How does a binder grip a site where acidic and basic side chains lie among hydrophobic patches and stretches of bare backbone? Burying a polar group costs it its water, so each needs a partner in return. The target here is 2-amino-4-hydroxy-6-hydroxymethyldihydropteridine pyrophosphokinase from Hellea sp., and the binder is a nanobody. All structures and changes in binding are computed, not measured.

Target sequence: MLKSKKIYIAFGANLDNPKVTFKSVISELRKYNIEIIKFSNLWASPAWPEGSCQPDYINACAEIFYHGSDISLLKLLHTVENCFGRKRTVKNESRSIDLDILDFHSKHIIHENGLILPHPRMQNRAFVLLPLKEVASSWRDPVSGLSIDDLICKLPESDVLNTVSLGPLF

Starting nanobody: QVQLVESGGGLVRTGGSLRLSCAASGSIFSIYKAKWYRQAPGLQREWIATIKDYGGIYYASSVEGRFTGSRENEETVYLYLNNLEPEDTAVYYCEVSFGFGRGSYWGQGTQVTVSS

Here is the predicted structure of the unmutated complex.
């Protein structure tokens, strides 16, 4: 079996200006030698509870280049999350970003600190799989052997239909 | 309605230990991320730990090695406070996110007081 050197991460946010925020996050990641190779469109999914006045949640996926380990990447992503989440209290923004490792070199990895890769819940999430397909169309889940398209076909149709592309970041 | 309740605070002597609990109810989703903060009187709220679902556990440098986070189940997380010092006196808060547009919520806080 050929091993992939590719790394995929997910971006998530419930922010007023997701394009501005994601661009700032990408710039911050570059300071830690994390470079974006491919970036998906932005995808919106409905807030919960249904019918609330909360803004939609915005997701994207990226293929990145990073020279270090999965654990060191995890620490850097967490540092960036805290940087963007911790400072804000002013006005309304409640706002947070989430950065998650989805897949690291197509390896099934279980660490004592609770990190599991590929992320165990991604296979059930339209807001992950739809953007992931845009940057990783040939990816197969190393645990199940299923393709992205196979995984998407298993999702509830309503979840897929309610997850809508908003176009590119750049 | 989602409700978040912190508990486990109290008065303890220097060097003592406490276990804080943060329990969510009223959501159909499991906890995606829990963050622990503390706030001493007159100071800004300080992040101290983050627990992510399948994404590891992280600590602020001020508490690393002394505090330990854990996930009890899909609705409850703990923060174990060991080797407590008077500077750890604060109200401890938990913020729970269910992620992905599913909401984030704060608890009311639980007081920790460390006597010399």

Numbering runs sequentially along each chain, with no antibody scheme. Mutations are always in the binder, and each variant is built on and compared with the best design so far, the incumbent.

Is the Y58F variant predicted to hold the target more tightly? Seemingly yes, and it becomes the incumbent. This CDR2 ring rests against the target's Leu74 and His78 with or without its hydroxyl, so those contacts do not explain the gain. Nearby, the binder's Ile57 acquires a backbone hydrogen bond with the target's Asn113.

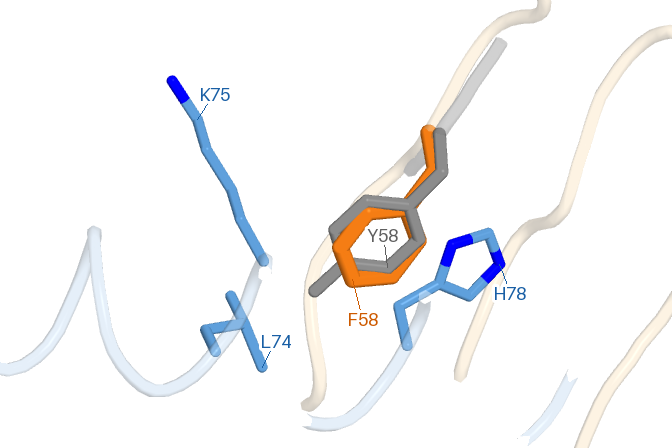
Y58F beside the target's Leu74, Lys75 and His78, with the old side chain gray, the new one orange and target residues blue. In every panel, a dashed line is a polar contact in that particular model; the text counts only contacts that most of the models share.

In which direction does G55N+F98D shift predicted affinity? Upward, so both mutations are kept. In CDR2, Gly55 only grazed the target. Asn55 lies against the target's Leu74 and Asp100, hydrogen-bonds to the Ile101 backbone and pairs its own backbone with Gly114. An amide suits such a site, since it can both donate and accept hydrogen bonds. In CDR3, Phe98 had no stable contact and Asp98 just brushes the target's Trp48. Asn55 is the likelier contributor, though neither mutation is isolated.

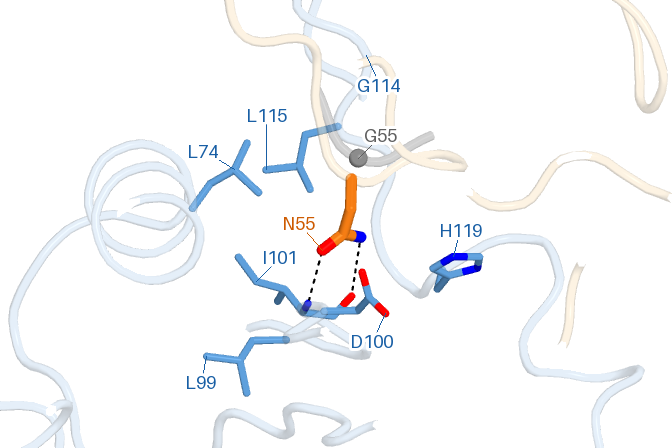
G55N among the target's Leu74, Asp100, Ile101 and Gly114.

Would N55G+G99H be expected to outcompete the incumbent? No, plausibly it would lose. In CDR3, His99 turns glycine's faint contact into packing on the target's Arg125 and Phe127, with a hydrogen bond to the arginine. But Gly55 surrenders the bonds to the target's Ile101 and Gly114, which probably matter more.

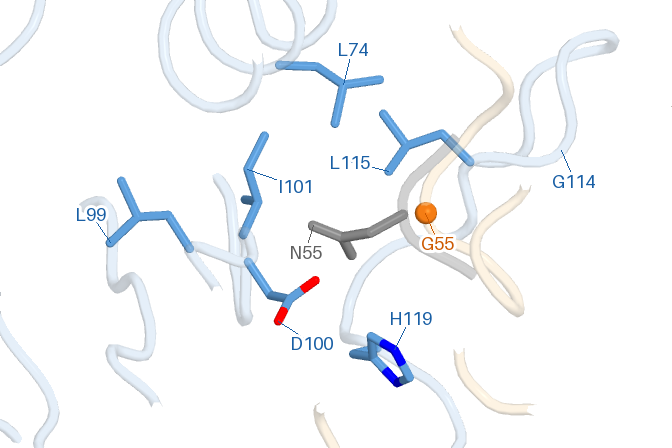
N55G among the target's Leu74, Asp100, Ile101 and Gly114.

Does Y54L+S104T tighten the modelled grip? Seemingly not; it loosens greatly. The CDR2 tyrosine covers the target's Ile116, His119, Pro120 and Arg121. Leucine keeps the backbone bond to Ile116 but packs only on Ile116 and Pro120. Position 104 in CDR3 stays marginal with either side chain, so loss of the broad, flat ring is the likelier cause.

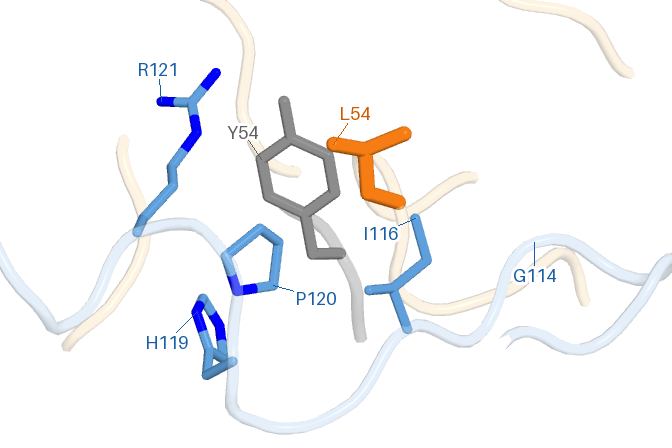
Y54L against the target's Ile116, His119, Pro120 and Arg121.

Which way does G103P move predicted affinity? Downward. The CDR3 glycine skimmed the target's Trp48, whereas proline packs on its Tyr57. However, the binder's Asp53 loses its backbone bond to the target's His119 and its salt bridge with Arg125. Proline's rigid backbone may disturb how the loops sit together.

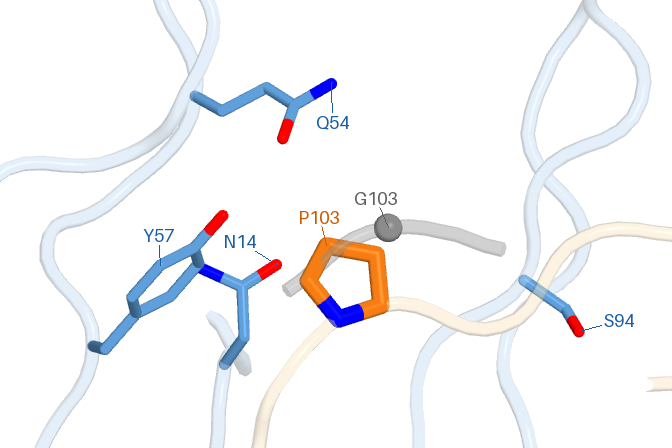
G103P near the target's Asn14, Gln54, Tyr57 and Ser94.

Would D53E+G101S beat the incumbent in the predictions? Yes, plausibly it would, and both mutations are carried forward. In CDR2, Asp53 formed salt bridges with the target's Arg121 and Arg125. Glu53 keeps only the Arg125 bridge, but retains the backbone bond to His119 and packs on His119 as well as Arg121. Its extra methylene may improve the fit. In CDR3, Ser101 lacks even glycine's light contacts, though its share in the result is unknown.

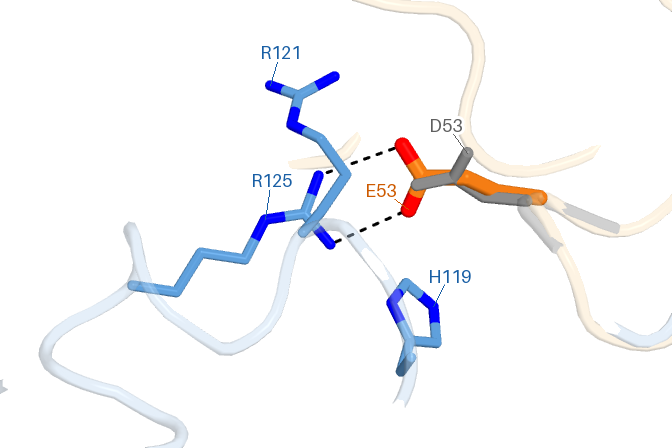
D53E beside the target's His119, Arg121 and Arg125.

Is the S30G variant predicted to hold on more tightly? Seemingly not; its grip stays similar, and the incumbent remains. Ser30 in CDR1 only grazes the target's Arg125, so glycine, which makes no lasting contact, gives up little.

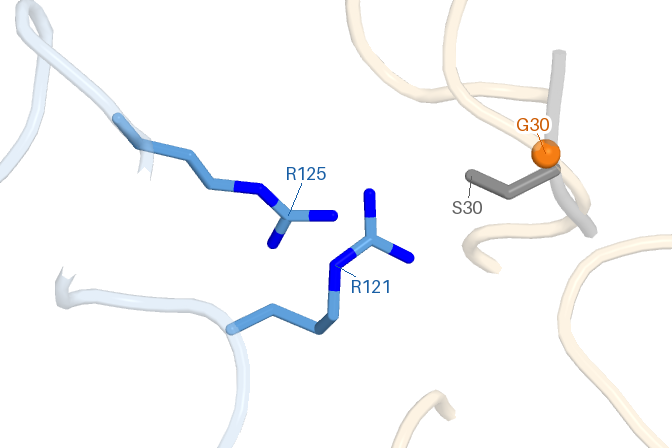
S30G near the target's Arg121 and Arg125.

In which direction does N55G+F58Y shift computed affinity? Steeply downward. Tyr58 still meets the target's Leu74 and His78, but Gly55 forfeits the bonds to Ile101 and Gly114, and the binder shifts on the target. Both mutations undo parts of earlier gains, and their costs cannot be separated here.

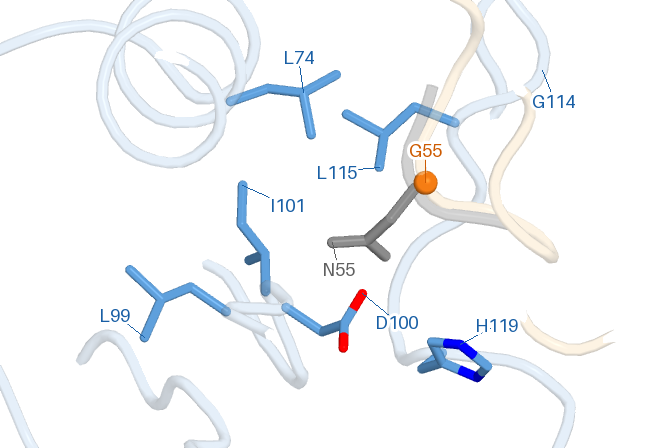
N55G near the target's Leu74, Asp100, Ile101 and Gly114.

Would K52L be expected to outcompete the incumbent? No, plausibly it would lose by a wide margin. Lys52 in CDR2 forms salt bridges with the target's Glu81 and Asp100 and hydrogen-bonds to the Leu99 backbone. Leucine can do none of this and merely brushes the target's Leu74. The pose shifts, and the binder's Tyr32 loses its hold on the target's Asp98 and Asp100. This single mutation suggests that the lysine anchors the acidic patch.

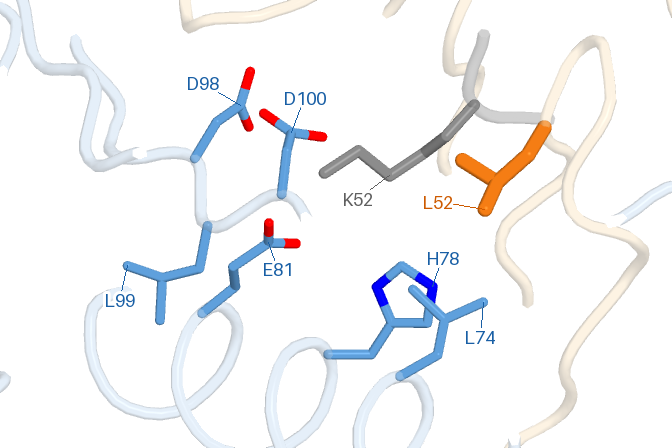
K52L among the target's Leu74, Glu81, Leu99 and Asp100.

Does Y54H+R102K strengthen the modelled hold? Seemingly not; it weakens. His54 preserves most of tyrosine's contacts, but its smaller ring no longer packs on the target's Arg121. In CDR3, Arg102 lay against the target's Asp56 and Tyr57, while lysine, lacking the flat guanidinium group, finds no steady partner. Either loss could be responsible.

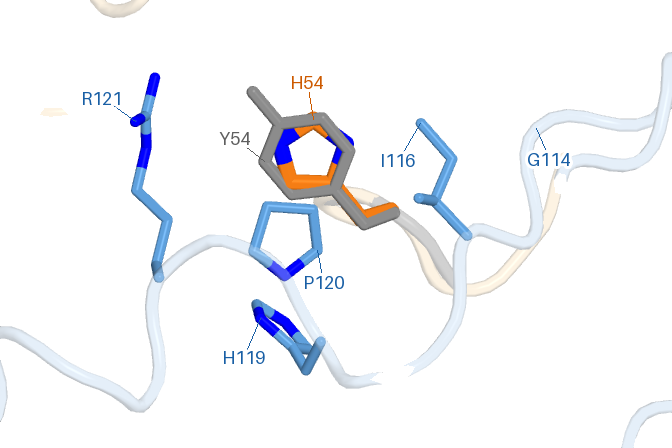
Y54H against the target's Ile116, His119, Pro120 and Arg121.

Which way does Y54F+N55Y move predicted affinity? Far downward. Phe54 stops packing on the target's His119. Tyr55 keeps a bond to the target's Ile101 backbone and spreads onto Leu115 and His119, but loses the pairing with Gly114. The pose shifts, perhaps because the ring is too bulky for asparagine's niche, although the missing hydroxyl at 54 may also count.

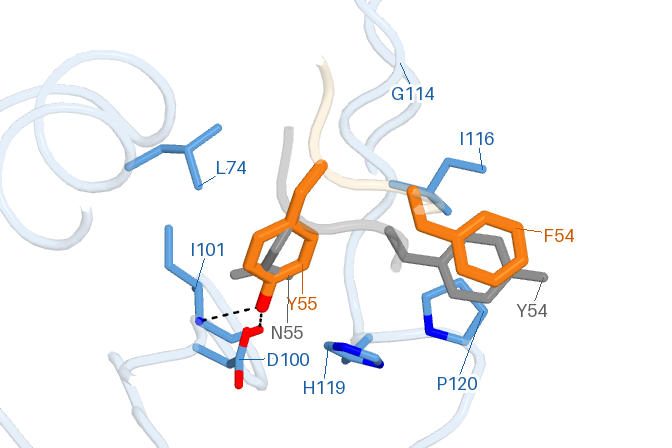
Y54F+N55Y among the target's Leu74, Asp100, Ile101, Gly114, Ile116, His119 and Pro120.

Would K33A+F100L beat the incumbent in the predictions? No, plausibly it would lose. Alanine removes the salt bridge from Lys33 in CDR1 to the target's Asp98. In CDR3, leucine hardly reaches the target's Phe127, on which Phe100 packed. A charge pair and an aromatic contact vanish together, so neither can take sole blame.

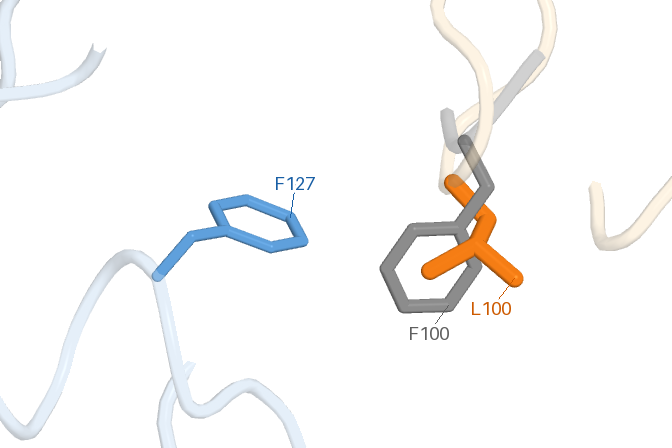
F100L beside the target's Phe127.

Is the N55G+F58R variant predicted to grip more tightly? Seemingly not; its grip is far looser. The binder adopts a different pose, in which Arg58 leaves the target's Leu74 and His78 to hydrogen-bond with Asn82, and Gly55 only skims Asn113. With Asn55's bonds gone too, the result cannot be pinned on arginine.

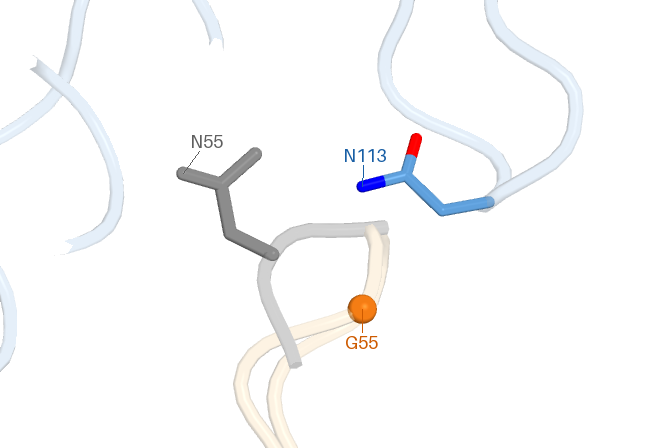
N55G near the target's Asn113, with the old binder laid onto the new pose.

In which direction does F58K+G103L shift computed affinity? Neither; it is likely unchanged, so the incumbent stays. Lys58 gives up the target's Leu74 but still packs on His78, adding a salt bridge with Glu81 and a hydrogen bond to Asn82. Leu103 reaches the target's Trp48 and Pro49, where glycine had no stable contact. These gains may offset the lost ring and the lost bond from the binder's Ile57 to the target's Asn113.

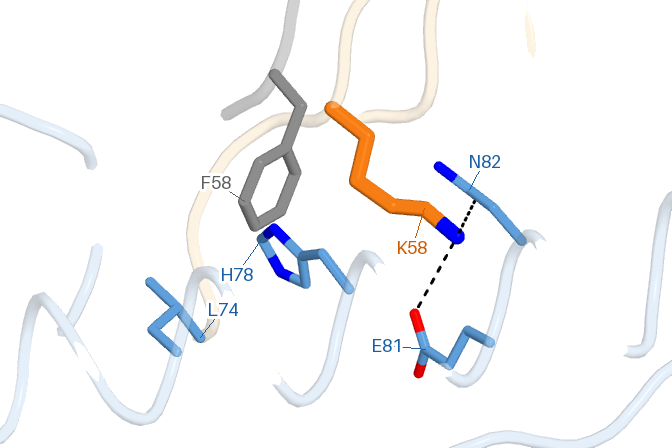
F58K beside the target's Leu74, His78, Glu81 and Asn82.

Would E53S be expected to outcompete the incumbent? No, plausibly it would lose heavily. Short, neutral serine loses the salt bridge with the target's Arg125, the packing on Arg121 and the backbone bond to His119, and the pose shifts. Since this mutation stands alone, charge and reach at 53 appear important.

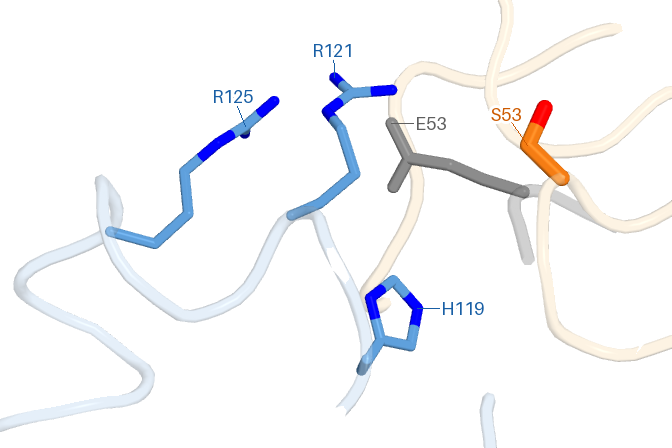
E53S beside the target's His119, Arg121 and Arg125.

The best design overall carries D53E+G55N+Y58F+F98D+G101S. It is predicted to bind far better than the starting nanobody, with a confidently modelled interface.

Final nanobody: QVQLVESGGGLVRTGGSLRLSCAASGSIFSIYKAKWYRQAPGLQREWIATIKEYNGIFYASSVEGRFTGSRENEETVYLYLNNLEPEDTAVYYCEVSDGFSRGSYWGQGTQVTVSS

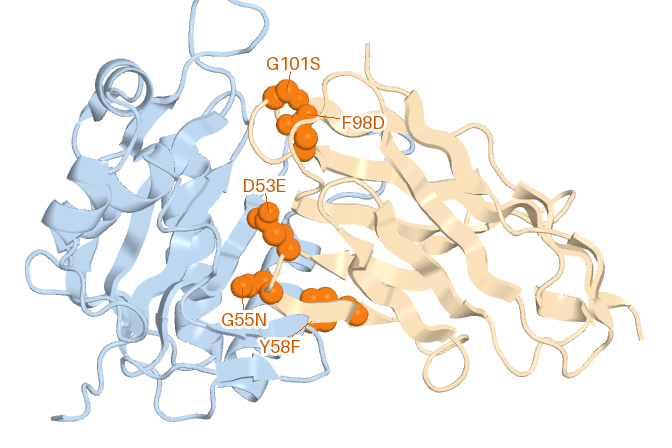
The final complex, with the target pale blue, the binder pale orange and side chains that differ from the start as orange spheres.

The predictions favor an interface carried by the binder's CDR2. They call for lysine at 52 against the target's Glu81 and Asp100, and an acid at 53, preferably glutamate, toward its Arg125. Tyrosine suits 54, spanning the target's His119, Pro120 and Arg121, and a compact amide suits 55, bonding to the target's backbone. At 58 phenylalanine is preferred to tyrosine, though lysine may be tolerated. The binder's Tyr32, Lys33, Phe100 and Arg102 supply supporting contacts, on less direct evidence, while Ser30 appears dispensable.

The predictions argue against neutralizing 52 or 53 and against proline at 103. Variants that shrink the ring at 54, or put glycine or a bulky ring at 55, also fare worse, though each carries a second mutation. New contacts elsewhere do not appear to repay the loss of CDR2's central salt bridges and hydrogen bonds.